The target was Ycf54 from Phaeophyceae.

Target sequence: MKIKKSVTTTYYFILASDKFLLKDEPLEEVLRERVQHYQRVEKSIDFWLVQSPQFYTSDEFSYLRINLPNISECTAIISTEKSFITWLKLRFNNVAVGHFLAPTNEIPNPLGSY

Starting minibinder sequence: NFDKEYTLEDWVEKLEELKEFVEENDDPEENKEMVRYVLKNFKKYFKDDPEGEIILEIYLKKFKKVLSQ

Here is the predicted structure of the unmutated complex.
Amino acid sequence: MKIKKSVTTTYYFILASDKFLLKDEPLEEVLRERVQHYQRVEKSIDFWLVQSPQFYTSDEFSYLRINLPNISECTAIISTEKSFITWLKLRFNNVAVGHFLAPTNEIPNPLGSY
Amino acid sequence: NFDKEYTLEDWVEKLEELKEFVEENDDPEENKEMVRYVLKNFKKYFKDDPEGEIILEIYLKKFKKVLSQ
Repeated sequence: MKIKKSVTTTYYFILASDKFLLKDEPLEEVLRERVQHYQRVEKSIDFWLVQSPQFYTSDEFSYLRINLPNISECTAIISTEKSFITWLKLRFNNVAVGHFLAPTNEIPNPLGSY
Repeated sequence: NFDKEYTLEDWVEKLEELKEFVEENDDPEENKEMVRYVLKNFKKYFKDDPEGEIILEIYLKKFKKVLSQ
């Protein structure tokens, strides 16, 4: 008998204010170039821009909410490729970086947005 | 945290993370570009800081191969 169960995997992220990520930095151009590269090498997209990310409400990130408490004012770049998130972290100084397991009871949708 | 000014210790941690990244990343041009970017910003933050200048020299030596490829 096959038991249906969602596969849990590690998601890595950077997170910052909407102002920083969407207005002050050339993030859109960087992500567009990355998408175009993936298309050329026929690789499936493994990163996503998520505004107001649902994972951010998890208790494990309460320490981040001290300085950026309003979920509606933040954006994350989420990926299953740790190296890409590390690359973003190295490029940007004022971003939070982390990872989480999903799907879980606390984070049922890794790419959910409010 | 998101608006904090990076300390010298924060930058050394970043420089060590960069070293690990380039050791594992298989794209020489991407590695070179990232090393240049990070070191340029480090130099900007710590110009005229003797401790920062010593640390910059150390990491320039560590990244010599990457920068020369």

All structures and changes in binding described here were computed, not measured in the lab.

The predicted effect of the binder replacement L18R on binding was negative. In the starting design, L18 in the binder's first helix lay against L90 in a target helix. Arginine kept that contact and added a hydrogen bond to the L90 backbone, but the binder shifted, and its F2, Y6 and K14 each lost a contact. A long, charged side chain probably suited this nonpolar spot less well than leucine.

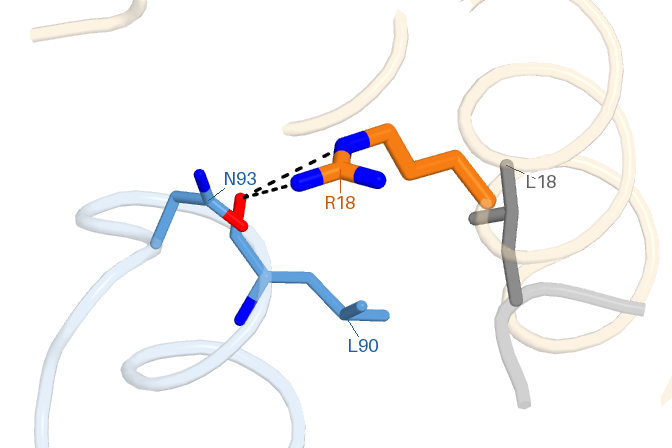
L18R beside target L90 and N93, with the old side chain in gray, the new one in orange and target residues in blue. Dashes in these pictures mark polar contacts in a single prediction; the text counts only contacts that most of the models share.

With L18A/M34F introduced, the predicted affinity for the target fell sharply. Binder M34, in the second helix, had nestled against target W87, L90 and R91, sharing L90 with binder L18. The mutant could not be placed reliably on the target. Alanine may have left a gap, or the rigid phenyl ring may have crowded the site, but the two effects could not be separated.

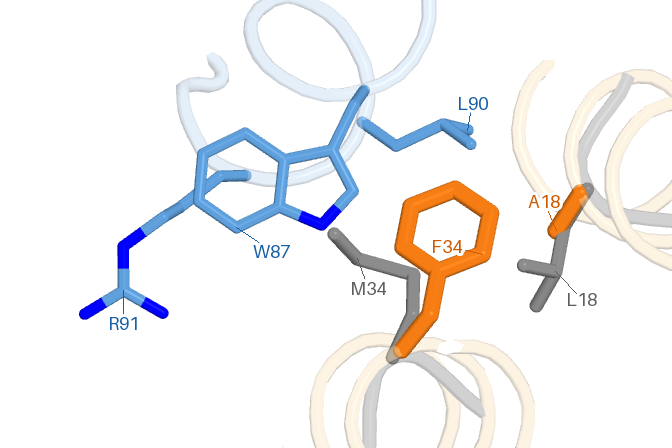
L18A/M34F laid onto the earlier design's pose, with target W87, L90 and R91.

Mutant Y6I was predicted to behave as a binder equivalent to the starting design, and was not retained. Y6, in the binder's N-terminal loop, rested on N93 in a target loop. Isoleucine reached both N93 and N94, suggesting that this contact did not require an aromatic ring or a hydroxyl group.

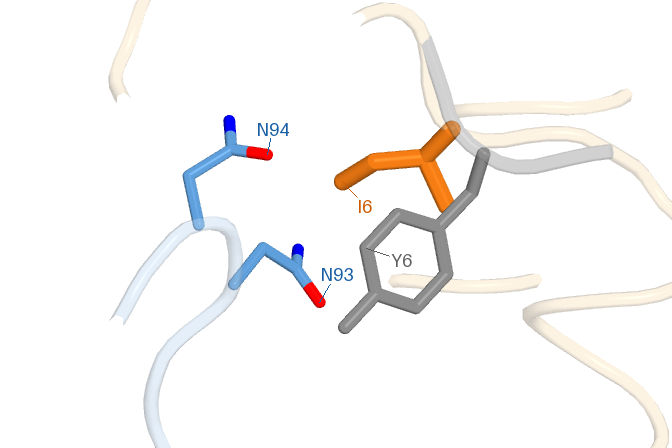
Y6I beside target N93 and N94.

According to the prediction, Y6T/W11T probably impaired recognition of the target. Threonine at position 6 only grazed target N93, and position 11, in the first helix, lost its light contact with the same residue. Binder F2 also left target N67. Shrinking both aromatic residues may have uncovered the target loop or loosened the binder's own fold.

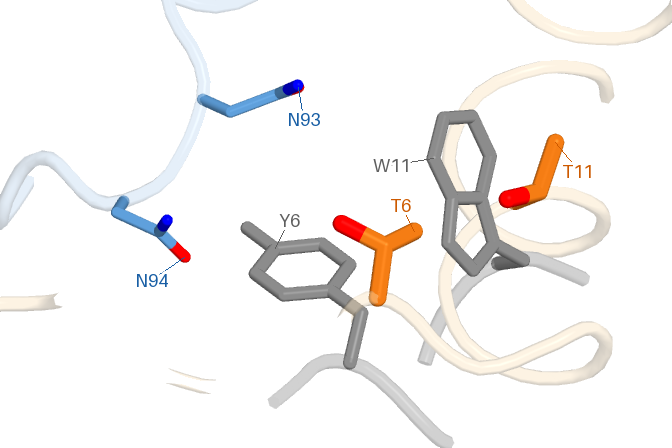
Y6T/W11T with target N93 and N94.

The computed effect of E17D/L18V on binding was negative. Binder E17, in the first helix, had both lain along target K89 and formed a salt bridge with it. The shorter aspartate kept only the salt bridge. Valine still met target L90, while binder Y37 lost its hydrogen bond to the backbone of target R91. Shortening two neighboring side chains plausibly loosened the fit.

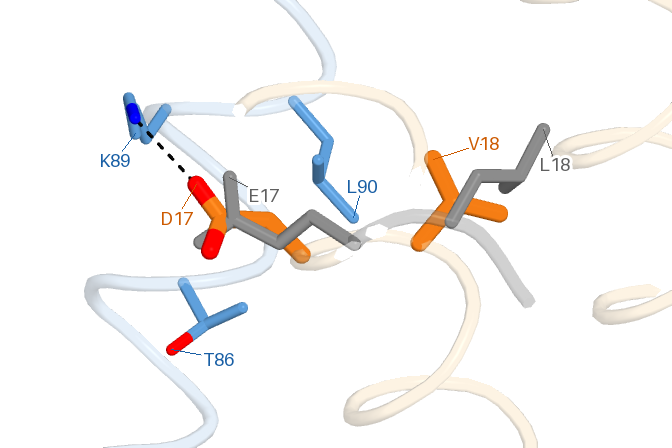
E17D/L18V with target T86, K89 and L90.

With E17M introduced, the modelled affinity held steady, and the replacement was not kept. Methionine gave up the salt bridge to target K89 but lay against both K89 and T86, and binder Y6 gained a hydrogen bond to K89. The charge pair therefore appeared dispensable, at least when other contacts took its place.

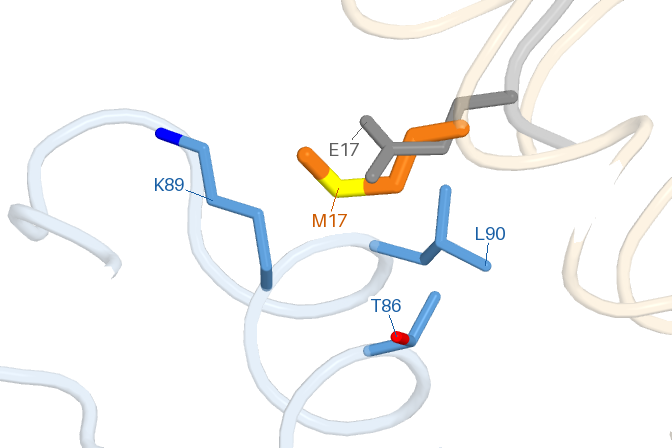
E17M with target T86, K89 and L90.

Mutant E17D/L18I behaved as a compromised binder in the prediction. This time aspartate formed no salt bridge and merely brushed target L90, which isoleucine still contacted. Hydrogen bonds from binder E30 to target W87 and from binder Y37 to the target R91 backbone disappeared. Others formed, but binder E33 also came near the like-charged target E33. Keeping position 18 hydrophobic was not sufficient in this pairing.

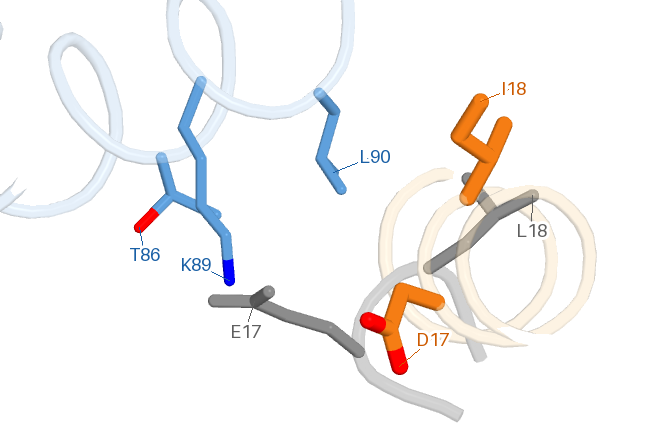
E17D/L18I with target T86, K89 and L90.

As modelled, Y37M/Y45N probably left recognition of the target intact, and neither second-helix replacement was carried forward. Methionine preserved the contact of Y37 with target R91, without the hydrogen bond to its backbone. Asparagine dropped the faint contact of Y45 with target N93. Covering R91 may thus have mattered more than that hydrogen bond.

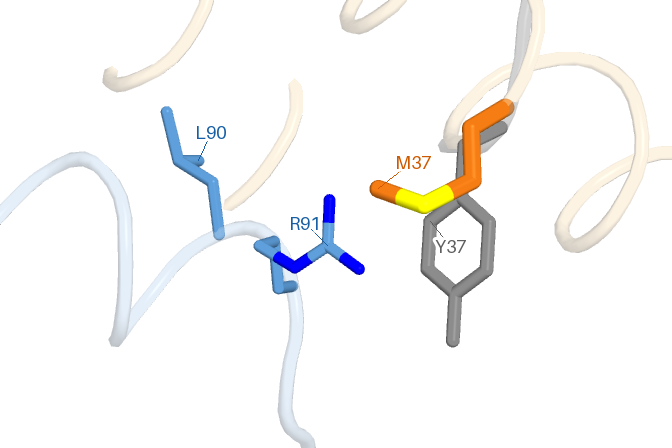
Y37M beside target L90 and R91.

The predicted effect of N1Y on binding was neutral. The binder's terminal asparagine had only skimmed target L64 and N67. Tyrosine settled against target A16, N94, V95 and A96, and its backbone formed a hydrogen bond with that of N94. These added contacts brought no evident benefit, so the starting design remained the best so far.

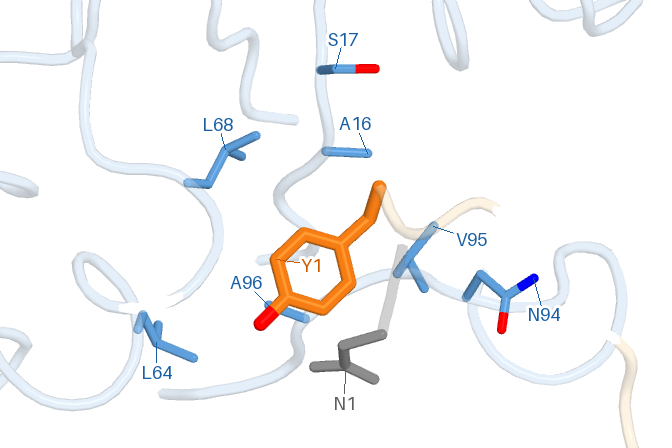
N1Y, with the old binder laid onto the new pose, near target A16, L64, N94, V95 and A96.

With N1Q/K4H introduced, the predicted affinity rose, and this mutant became the best design so far. Glutamine lightly touched target Y63, N94 and V95 as well as L64 and N67. Histidine, also in the N-terminal loop, grazed target N94 just as lysine had. Elsewhere, binder E17 gained a contact with target T86. These small differences did not clearly explain the gain, and neither replacement could be credited alone.

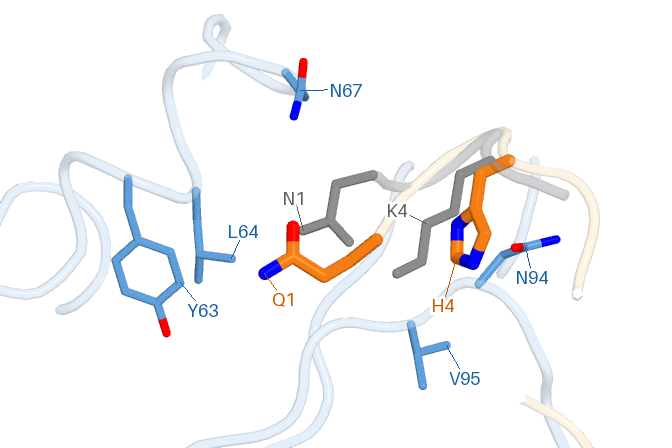
N1Q/K4H with target Y63, L64, N67, N94 and V95.

Mutant Y6L/L18V, built on N1Q/K4H, was predicted to be a compromised binder. The new side chains still met target N93 and L90, respectively, but binder F2 lost its contacts with target L15, N67 and L68. The pair may have disturbed the seating of the N-terminal loop. Every mutant lacking L18 had fared worse, which pointed to a preference for leucine, although only L18R tested that position alone.

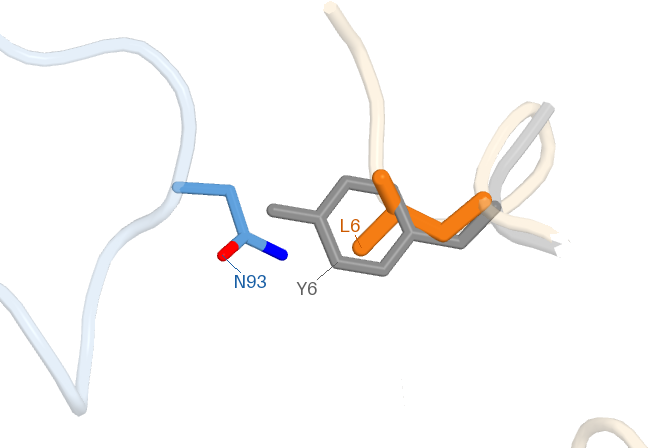
Y6L beside target N93, with the old binder laid onto the new pose.

The prediction indicated that M34L probably enhanced recognition of the target. Leucine occupied the same site as methionine, against target W87, L90 and R91. Binder K14 gained close contact with L90 and binder Y37 a hydrogen bond to R91, while binder E17 no longer lay against target T86, K89 or L90. The branched, less flexible leucine may have fitted this site more snugly. M34L was kept, making N1Q/K4H/M34L the best design so far.

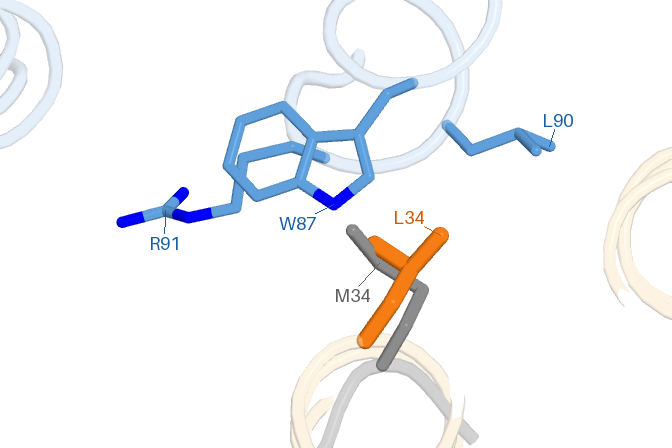
M34L with target W87, L90 and R91.

The computed effect of L34E on binding was strongly negative. The contacts of leucine with target W87, L90 and R91 gave way to a complex with no reliable arrangement. Although R91 offered a positive charge nearby, the likely cost of burying a carboxylate beside tryptophan and leucine would account for the result.

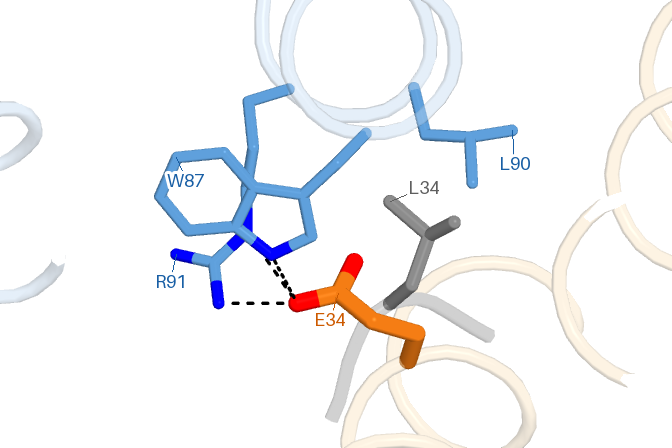
L34E with target W87, L90 and R91.

With D3N/E5M introduced, the predicted affinity held steady, and the pair was not adopted. In the binder's N-terminal loop, D3 had been marginally in contact with target N94, and E5 had no lasting partner. Asparagine formed a hydrogen bond to the backbone of target V95, and methionine reached target N93. However, binder Y6 left N93 and binder H4 lost its backbone hydrogen bond to N94, so the loop seemed to trade one set of contacts for another.

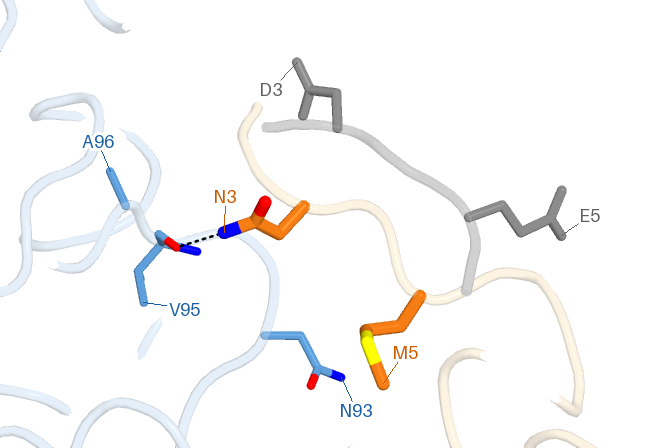
D3N/E5M with target N93, V95 and A96, the old binder laid onto the new pose.

Mutant F2M/K14I behaved as a severely compromised binder in the prediction. Binder F2 had sat among target L15, A16, N67, L68 and A96, a largely nonpolar patch where methionine made no stable contact. Binder K14, in the first helix, had lain on target L90 and donated hydrogen bonds to its backbone and to target N93. Isoleucine, with no side-chain donor, scarcely reached either, and the binder shifted. Two likely anchors were lost together, leaving their separate contributions unknown.

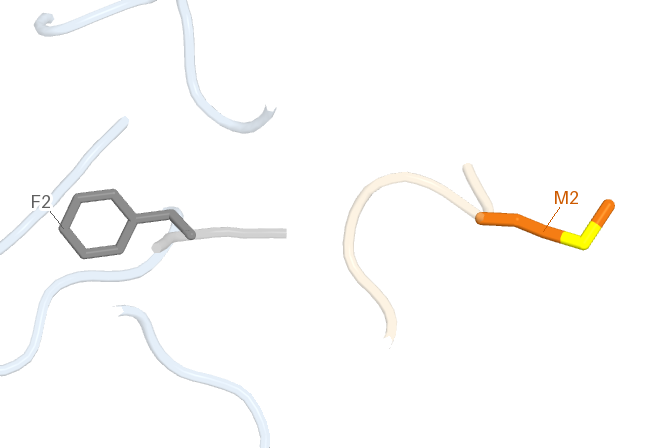
F2M, with the old binder laid onto the new pose and no target residue close enough to be drawn.

As modelled, Q1L probably left recognition of the target intact, and glutamine was retained. In place of light contacts around target L64, N67 and N94 to A96, leucine rested on A96 and made a backbone hydrogen bond to N94. As with N1Y, firmer contact at the binder's tip gave no predicted advantage.

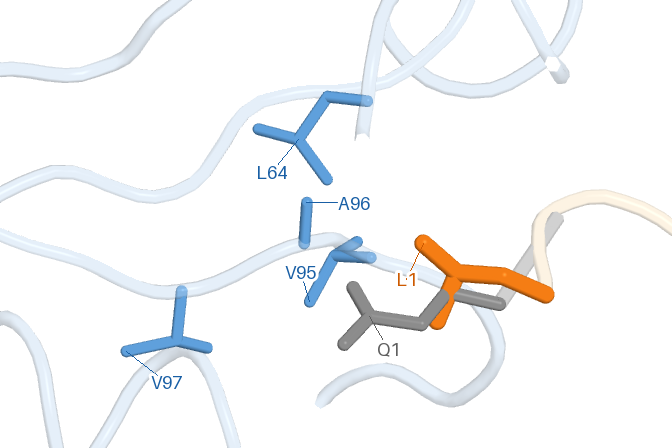
Q1L with target L64, V95, A96 and V97.

The predicted effect of E5M/N41Q on binding was neutral, and the best design so far was unchanged. Methionine again reached target N93 as binder Y6 withdrew from it, which suggested an exchange with little net gain. Position 41, in the second helix, had no persistent target contact as either asparagine or glutamine.

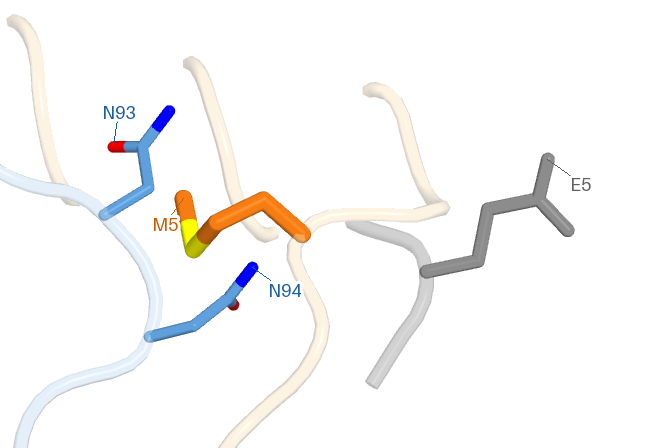
E5M beside target N93 and N94, with the old binder laid onto the new pose.

With K14Q/F21W introduced, the modelled affinity fell sharply. Glutamine stayed against target L90 but bonded to the backbone of target K89, giving up the hydrogen bonds of lysine to L90 and N93. Tryptophan, in the first helix, covered the same target residues as F21, namely S83, T86, W87 and L90. Binder F2 lost target L15, and binder H4 its bond to target N94. Loss of the lysine's reach and charge, crowding by the larger ring, or both could have been responsible.

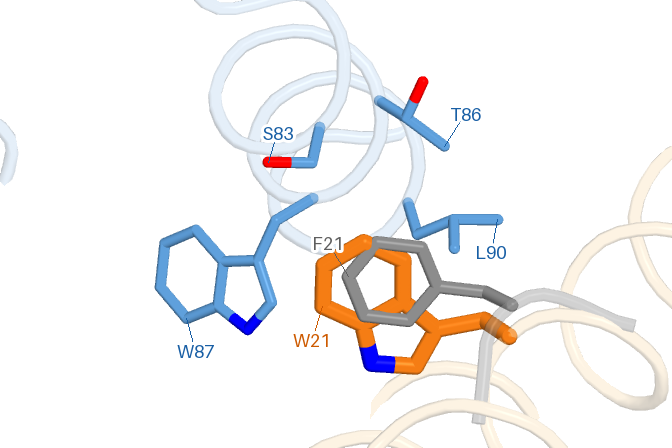
F21W with target S83, T86, W87 and L90.

Mutant Y37Q/V38F was predicted to be a severely compromised binder. Like tyrosine, glutamine lay against target R91 and formed a hydrogen bond to it. Phenylalanine pressed on target L90, which V38 had only brushed, while binder K14 lost both its contact with L90 and its hydrogen bond to that residue's backbone. The bulky ring may have displaced the lysine, though a contribution from Y37Q could not be excluded.

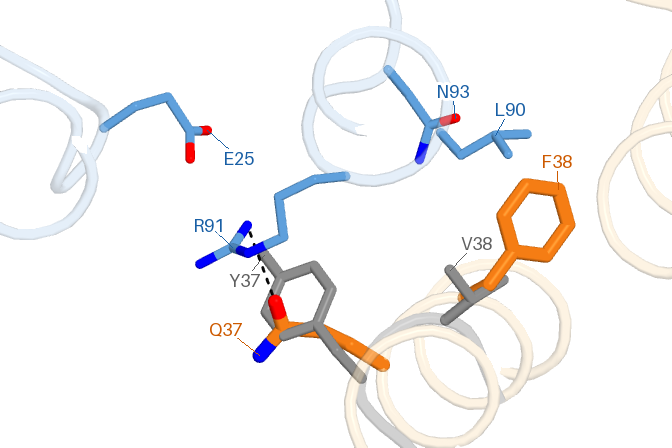
Y37Q/V38F with target E25, L90, R91 and N93.

The best design overall was N1Q/K4H/M34L. It was predicted to bind far better than the starting design, and its interface was modelled with confidence.

Final sequence: QFDHEYTLEDWVEKLEELKEFVEENDDPEENKELVRYVLKNFKKYFKDDPEGEIILEIYLKKFKKVLSQ

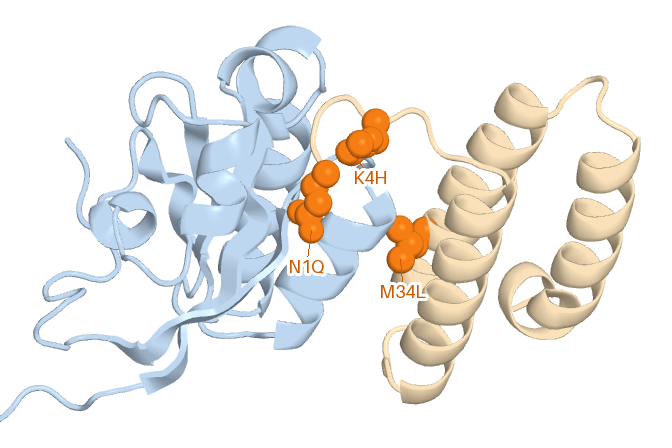
The final complex, with the target in pale blue, the binder in pale orange and the side chains that differ from the start as orange spheres.

Taken together, the predictions favored a binder that enclosed target L90 and its helical neighbors T86, W87 and R91 with well-fitted nonpolar side chains. These were leucine at binder positions 18 and 34 and phenylalanine at 21, with M34L the only replacement to give a gain on its own. The favored design also had lysine at 14, bonding to the target L90 backbone and N93, and phenylalanine at 2, on the patch around target L15, L68 and A96. Support for F2, K14 and F21 came from their contacts and from double mutants only.

The edges of the interface were more permissive. Binder Q1 and H4 were favored as a pair, but position 1 also accepted large hydrophobic residues. Position 6 tolerated isoleucine against target N93, and positions 17 and 37 tolerated methionine against target K89 and R91, respectively. The predictions argued against charged residues at 18 or 34 and, less directly, against shortening 17 and 18, shrinking 6 and 11 together, or adding bulk at 21, 34 or 38. Extra contacts at the N-terminal loop did not by themselves improve predicted binding.